# Interface mutations in a minibinder against a DinB-like domain-containing protein

Target, a DinB-like domain-containing protein: MQTTFEINQSSRNVLLQFLENHSLAELNKVPEGFANNLIWNIGHVLTAQQMLVYKLSGLPMMISDEMVETYKKGTKPEREITQEEVNELKKLLFSTLEQTKNDFANDIFDNYMEFTTGIGFTVKSAKSAMEFNNYHEGLHTGIIMQIKKFV

Starting minibinder, 93 residues: MTYTKEEYFAIFDERQRAIYAEIMSESPGLPEREAQRAYVRRLLGSDSGEMSNAQLDSAADGLVRALKENSPERYRAFRAFLDAVARNGGDAR

The predicted pose of the binder on its target:
Amino acid sequence: MQTTFEINQSSRNVLLQFLENHSLAELNKVPEGFANNLIWNIGHVLTAQQMLVYKLSGLPMMISDEMVETYKKGTKPEREITQEEVNELKKLLFSTLEQTKNDFANDIFDNYMEFTTGIGFTVKSAKSAMEFNNYHEGLHTGIIMQIKKFV
Amino acid sequence: MTYTKEEYFAIFDERQRAIYAEIMSESPGLPEREAQRAYVRRLLGSDSGEMSNAQLDSAADGLVRALKENSPERYRAFRAFLDAVARNGGDAR
Repeated sequence: MQTTFEINQSSRNVLLQFLENHSLAELNKVPEGFANNLIWNIGHVLTAQQMLVYKLSGLPMMISDEMVETYKKGTKPEREITQEEVNELKKLLFSTLEQTKNDFANDIFDNYMEFTTGIGFTVKSAKSAMEFNNYHEGLHTGIIMQIKKFV
Repeated sequence: MTYTKEEYFAIFDERQRAIYAEIMSESPGLPEREAQRAYVRRLLGSDSGEMSNAQLDSAADGLVRALKENSPERYRAFRAFLDAVARNGGDAR
């Protein structure tokens, strides 16, 4: 899984730069023609990784129920995200990856509920969930790169 | 929050037992497929709200396959739960 984690580390480094290089107002702005904003896409990436790898394994996630309800599939920005919340997302960008790496090394992912993604790929294990997650983070990074042009 | 391997397994096992108890109490006599669906719905919680029966069945089949292959003791516990639910509908008196 070394390559999978190296790609994910690169993805998280890019997402951190978006959080650091934009003001709180820019992170929260929903530009005309878009359904969401910079901060939502980053929170969604974190939430989706935890759901794909941990929730579908029947294991506790590192993220709060409030974060799940704010960023899960089908949600949209409905309030201003605070600087304190942005700071927590910055920490989670790396702590979720580090915990995931440690948990794979400790072989804790024995069970998985199969899940068919929006692109028709059926995730059958935590390993394949982590592989799909790299594609999913790339998708949302692409969305972020378009949104940032209008903030 | 960081868990050891033993802590993760204890959390999984405790949740599994809690869900078994809920279904046994609330829905005795469920046929095996329906009991599997009920289990998956409770494990996923609010995230299961729009899953079709086919999606629930696929998730349950994946779980059973993983338990059989990776956790024989947990598979036997799950098997015993399914049997007990189906039997208790007849023995609930």

In the starting model, binder helix 1 lay against target Y54, the G58–P60 loop and residues between Q99 and N111. Helix 3 followed the target loop from D110 to E114, helix 2 met target M113, and the loop between these two helices reached target M51.

All structures, and all judgements of whether a mutation strengthened, weakened or maintained binding, were computed rather than measured. Each round made one mutation in the working design, the best variant up to that point, and was compared with it.

## Round 1: S48F

S48F, in the loop after binder helix 2, had a strongly positive predicted effect. Serine had made no steady target contact, whereas phenylalanine nestled against target M51, K55, L56 and F115, probably burying a largely nonpolar patch. Nearby, binder L44 reached target L56 and binder D47 formed a salt bridge with target K55. The mutation was carried forward.

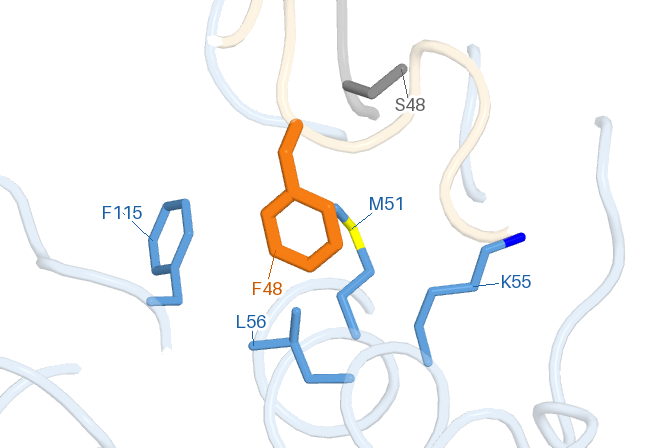
S48F beside target M51, K55, L56 and F115, with the old binder overlaid on the new pose (old side chain gray, new orange, target residues blue). Each close-up shows one of several predicted models, with close polar atoms joined by dashes; the description keeps to bonds found in a majority of the models.

## Round 2: F9W

In helix 1, F9W was expected to reduce affinity and was dropped. Phenylalanine had rested on target D110; tryptophan added target L59 and N111 and a hydrogen bond to the I108 backbone. However, binder F12 lost those same L59 and N111 contacts, suggesting that the larger ring displaced its neighbor.

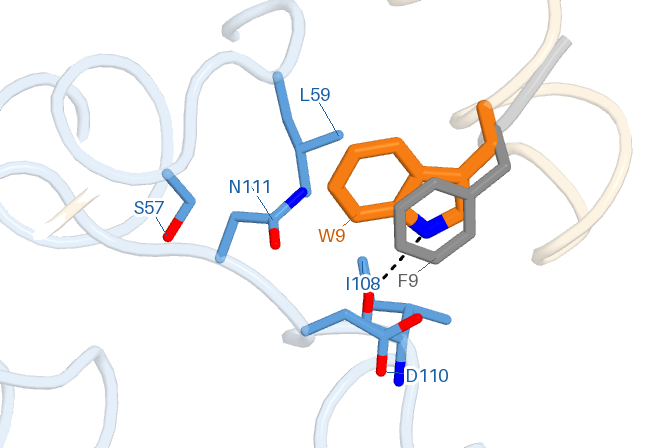
F9W with target L59, I108, D110 and N111.

## Round 3: L44F

The helix 2 mutation L44F was predicted to destabilize the complex, so leucine stayed. Both side chains touched target K55, L56 and M113. Binder L43 gained a backbone hydrogen bond to target K55, while binder V40 lost target M113. This exchange did not clearly explain the result.

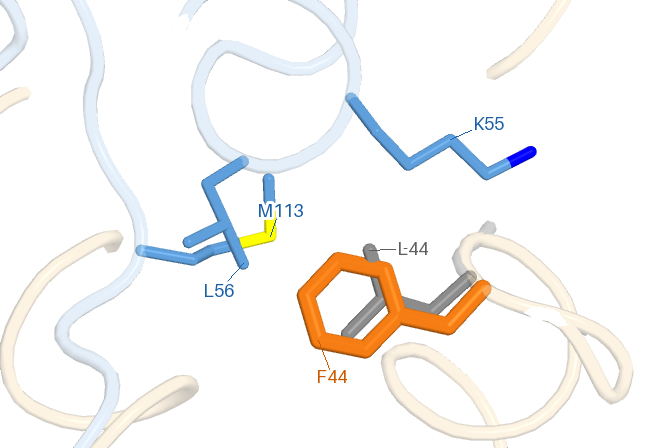
L44F with target K55, L56 and M113.

## Round 4: L44Y

At the same position, the predicted effect of L44Y was strongly negative. Tyrosine hydrogen-bonded to the target E114 backbone but gave up target K55. Backbone hydrogen bonds from binder S46 to target K72 and from binder L63 to target Y112 also disappeared. Together with round 3, this suggested that an aromatic ring fitted here less well than leucine.

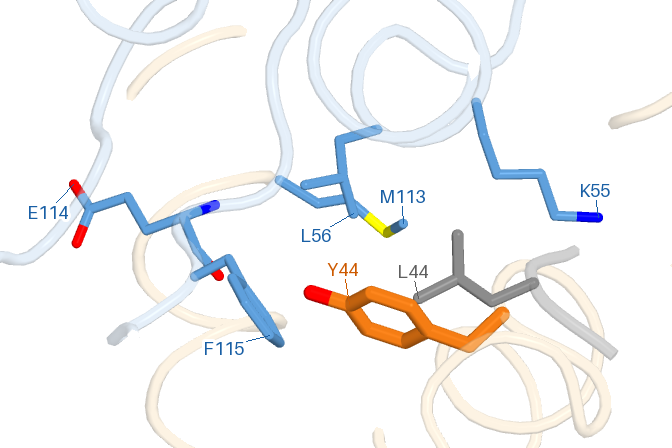
L44Y with target K55, L56, M113 and E114.

## Round 5: S46Q

The loop mutation S46Q was expected to reduce affinity sharply. Serine had hydrogen-bonded to target K72 through both backbone and side chain, whereas glutamine only grazed it. A new salt bridge from binder D47 to that lysine apparently did not compensate. The short serine, which was retained, may let the loop approach closely enough for both bonds.

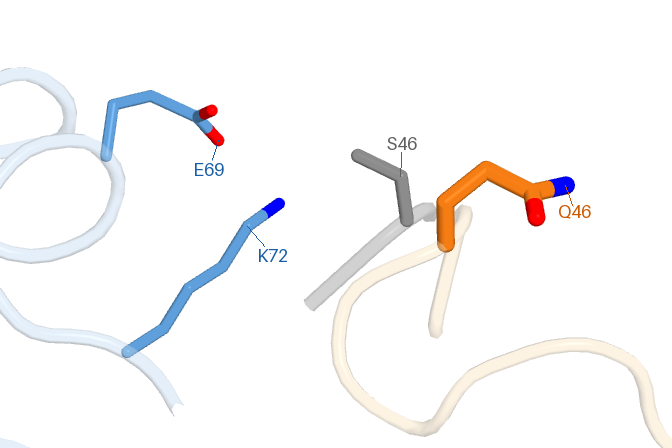
S46Q with target E69 and K72.

## Round 6: A66S

A66S, in helix 3, was predicted to stabilize the complex and joined S48F in the working design. Serine preserved alanine's contact with target N111 and added a hydrogen bond to the target Y112 backbone. Its hydroxyl probably supplied a polar partner for the target loop with little extra bulk.

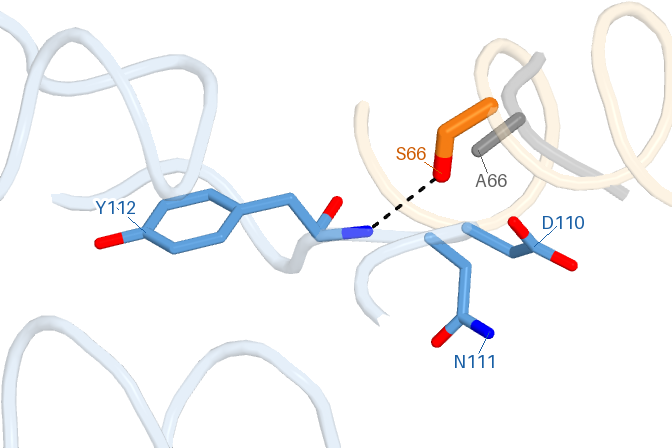
A66S with target D110, N111 and Y112.

## Round 7: L67M

One residue along, L67M left predicted affinity essentially unchanged and was not adopted. Leucine and methionine both lay against target N111, consistent with two similarly sized nonpolar side chains doing the same job.

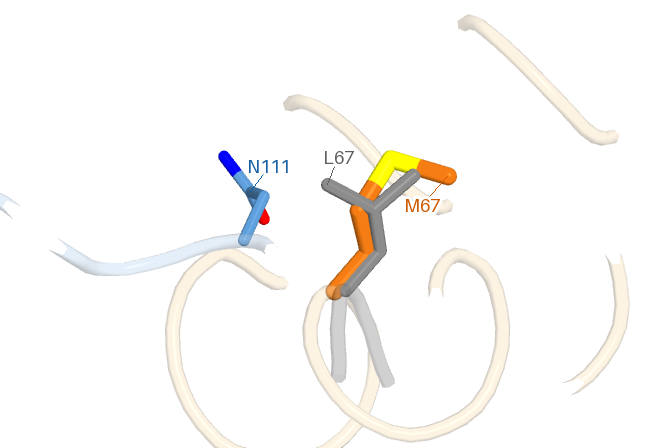
L67M with target N111.

## Round 8: F9I

The predicted effect of F9I was neutral, and the working design kept phenylalanine. In helix 1, the ring had touched target I108 and D110, while isoleucine made no lasting target contact. Those contacts therefore seemed to contribute little.

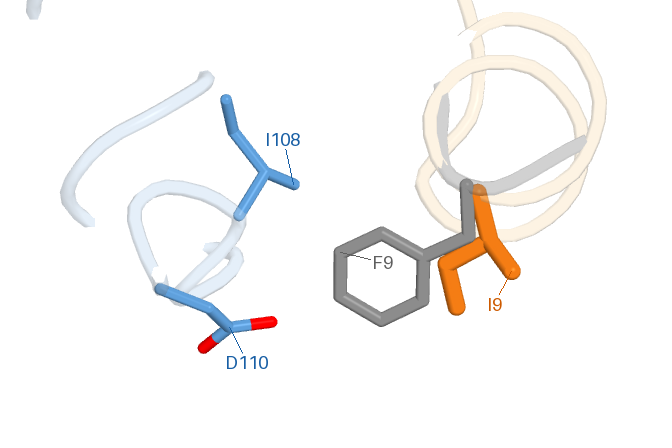
F9I with target I108 and D110.

## Round 9: F48H

F48H was predicted to destabilize the complex considerably. From the binder loop, histidine still reached target M51, L56 and F115 but no longer K55, and binder F9 lost target I108. The smaller, more polar ring was probably a poorer cover for this nonpolar patch.

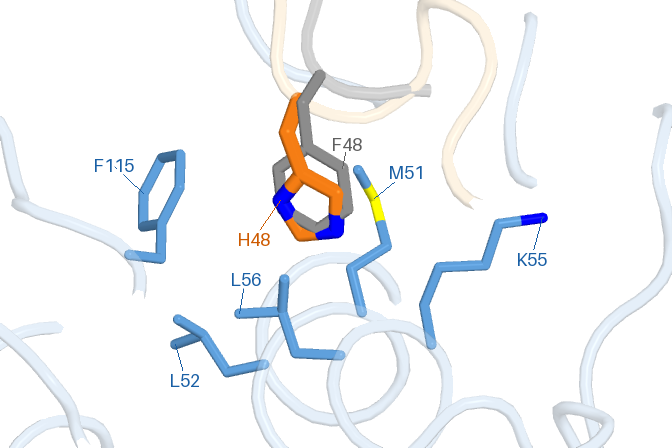
F48H with target M51, K55, L56 and F115.

## Round 10: Y8M

A large reduction in affinity was expected from Y8M, in helix 1. Tyrosine had contacted target Y54, L59, P60, D103 and I108, with a hydrogen bond to D103. Methionine retained only L59, P60 and I108, suggesting that a flexible nonpolar chain could not replace the ring and its hydroxyl.

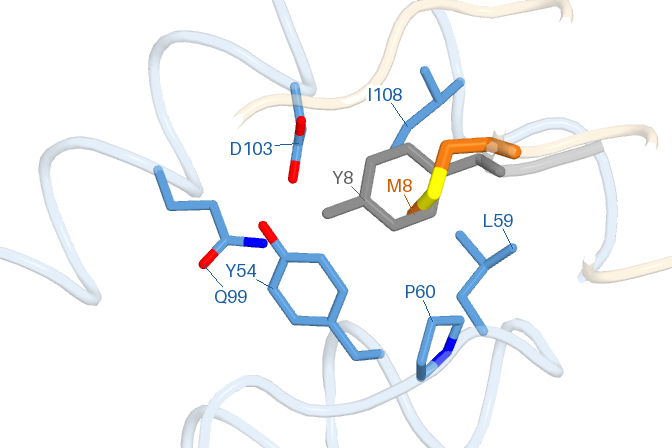
Y8M with target Y54, L59, P60, D103 and I108.

## Round 11: F48R

Back in the loop, F48R had a strongly negative predicted effect. Arginine kept target M51 and F115 but lost K55 and L56, and binder S46 lost a hydrogen bond to target K72. A positive charge was probably ill suited to a nonpolar surface bordered by lysine.

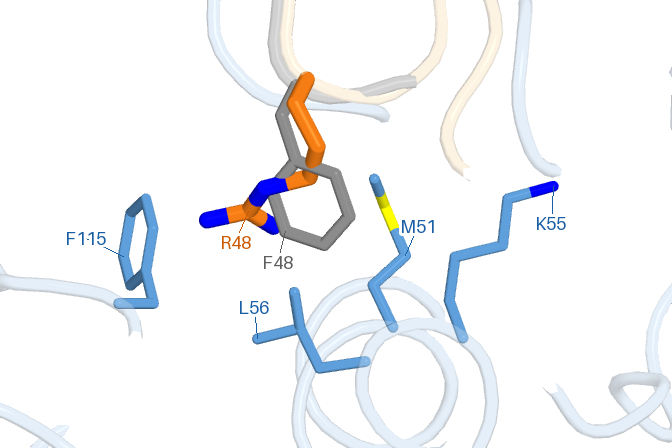
F48R with target M51, K55, L56 and F115.

## Round 12: Y8I

Y8I was predicted to destabilize the complex markedly. Like methionine, isoleucine held target L59, P60 and I108 but lost Y54 and D103, including the hydrogen bond. Both replacements removed ring and hydroxyl together, so their contributions could not be separated.

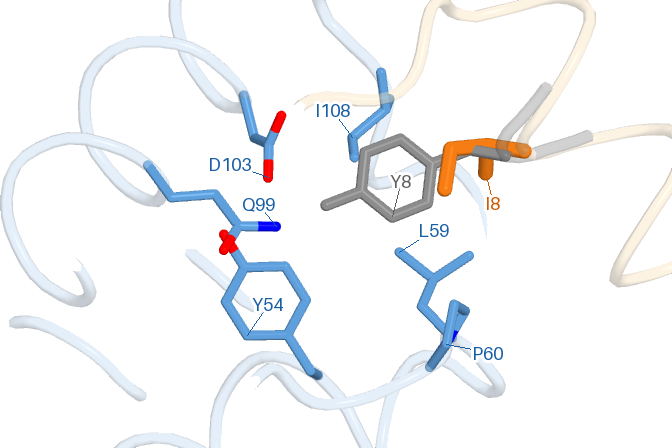
Y8I with target Y54, L59, P60, D103 and I108.

## Round 13: S71Y

In the loop after helix 3, S71Y was expected to reduce affinity greatly. Tyrosine hydrogen-bonded to target D110, as serine had, and also leaned on target D110 and N111. Despite some gains elsewhere, binder Y8, F9 and S66 lost contact with target Y54, I108 and N111, respectively. The added bulk may have shifted how the binder sat.

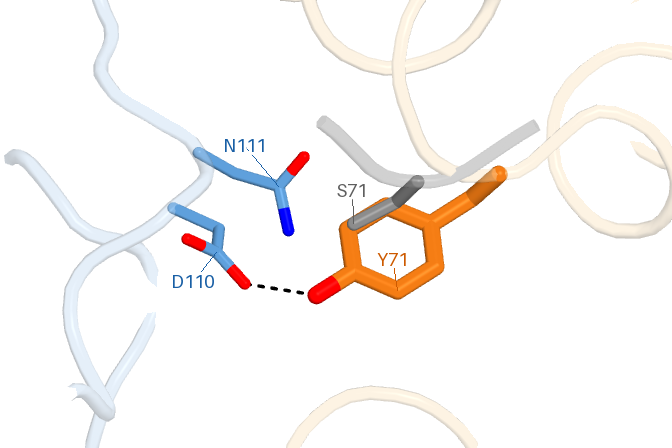
S71Y with target D110 and N111.

## Round 14: L43A

L43A, in helix 2, was expected to enhance affinity and entered the working design. Alanine touched target M113 just as leucine had, and binder Y8 gained a hydrogen bond to target Q99. The smaller side chain may have let the binder settle better, although the local contacts offered no explanation.

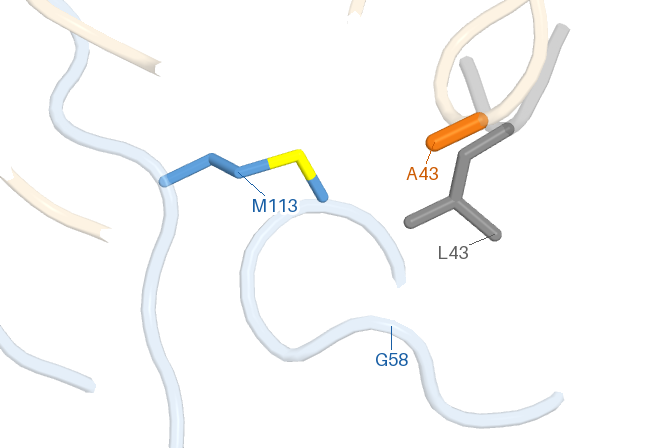
L43A with target G58 and M113.

## Round 15: I11T

For I11T, in helix 1, the predicted effect was strongly negative. Isoleucine had rested on target P60, whereas the smaller, polar threonine found no steady target partner. Binder Y3 also lost that proline, and binder K5 and Y8 lost hydrogen bonds to target D107 and Q99, respectively. Helix 1 apparently loosened, outweighing new contacts with target D110 and N111.

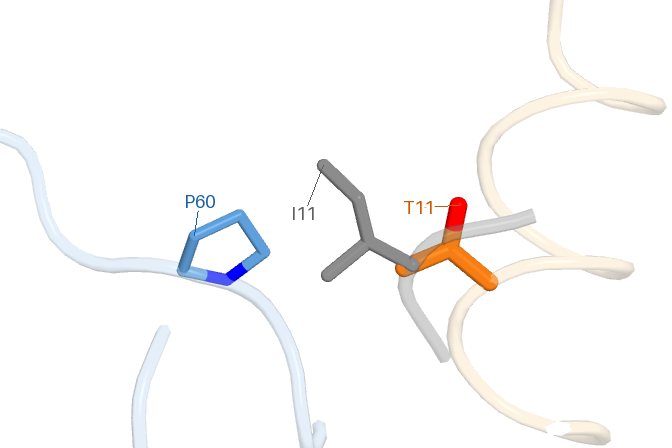
I11T with target P60.

## Round 16: D47A

The loop mutation D47A made no appreciable difference to predicted stability and was not kept. Aspartate had formed a salt bridge with target K55 but sat near the like-charged target E69; alanine instead touched target M51. Removing an attraction and a repulsion together may have balanced out.

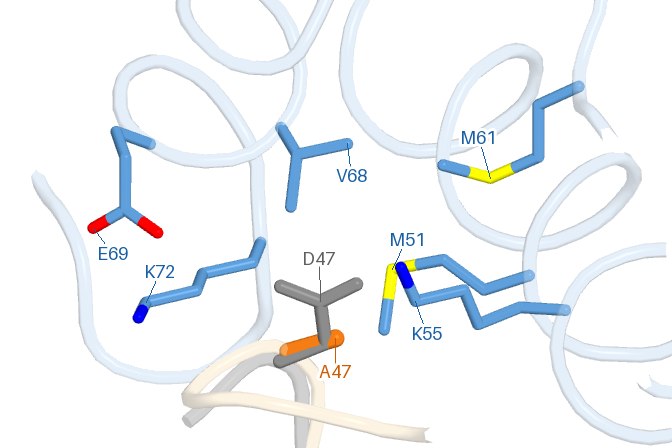
D47A with target M51, K55 and E69.

## Final design

The best design combined S48F, A66S and L43A, and its predicted binding was far better than that of the start.

Final sequence: MTYTKEEYFAIFDERQRAIYAEIMSESPGLPEREAQRAYVRRALGSDFGEMSNAQLDSAADGLVRSLKENSPERYRAFRAFLDAVARNGGDAR

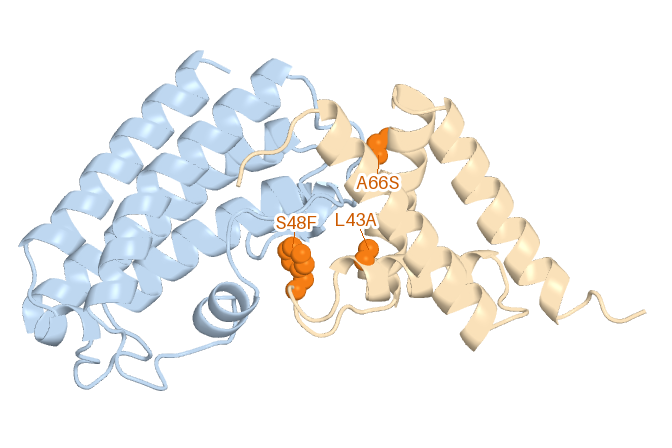
The final complex, with the target pale blue, the binder pale orange and the side chains of binder A43, F48 and S66 as orange spheres.

## What the target wants from a binder

The predictions favored two aromatic anchors: binder F48 on the target patch of M51, K55, L56 and F115, and binder Y8 among target Y54, L59, P60 and I108, with hydrogen bonds to Q99 and D103. Aliphatic side chains supported them, with binder I11 on target P60 and binder L44 on target K55, L56 and M113. Small residues were preferred elsewhere: serine at binder position 46 to bond with target K72, serine at 66 to bond with the target Y112 backbone, and alanine at 43.

The binder tolerated F9I, D47A and L67M without predicted gain. The models disfavored polar or charged replacements at binder position 48, threonine at 11, nonaromatic replacements at 8, and bulkier side chains at 9, 44, 46 and 71, where new contacts repeatedly came at the cost of existing ones.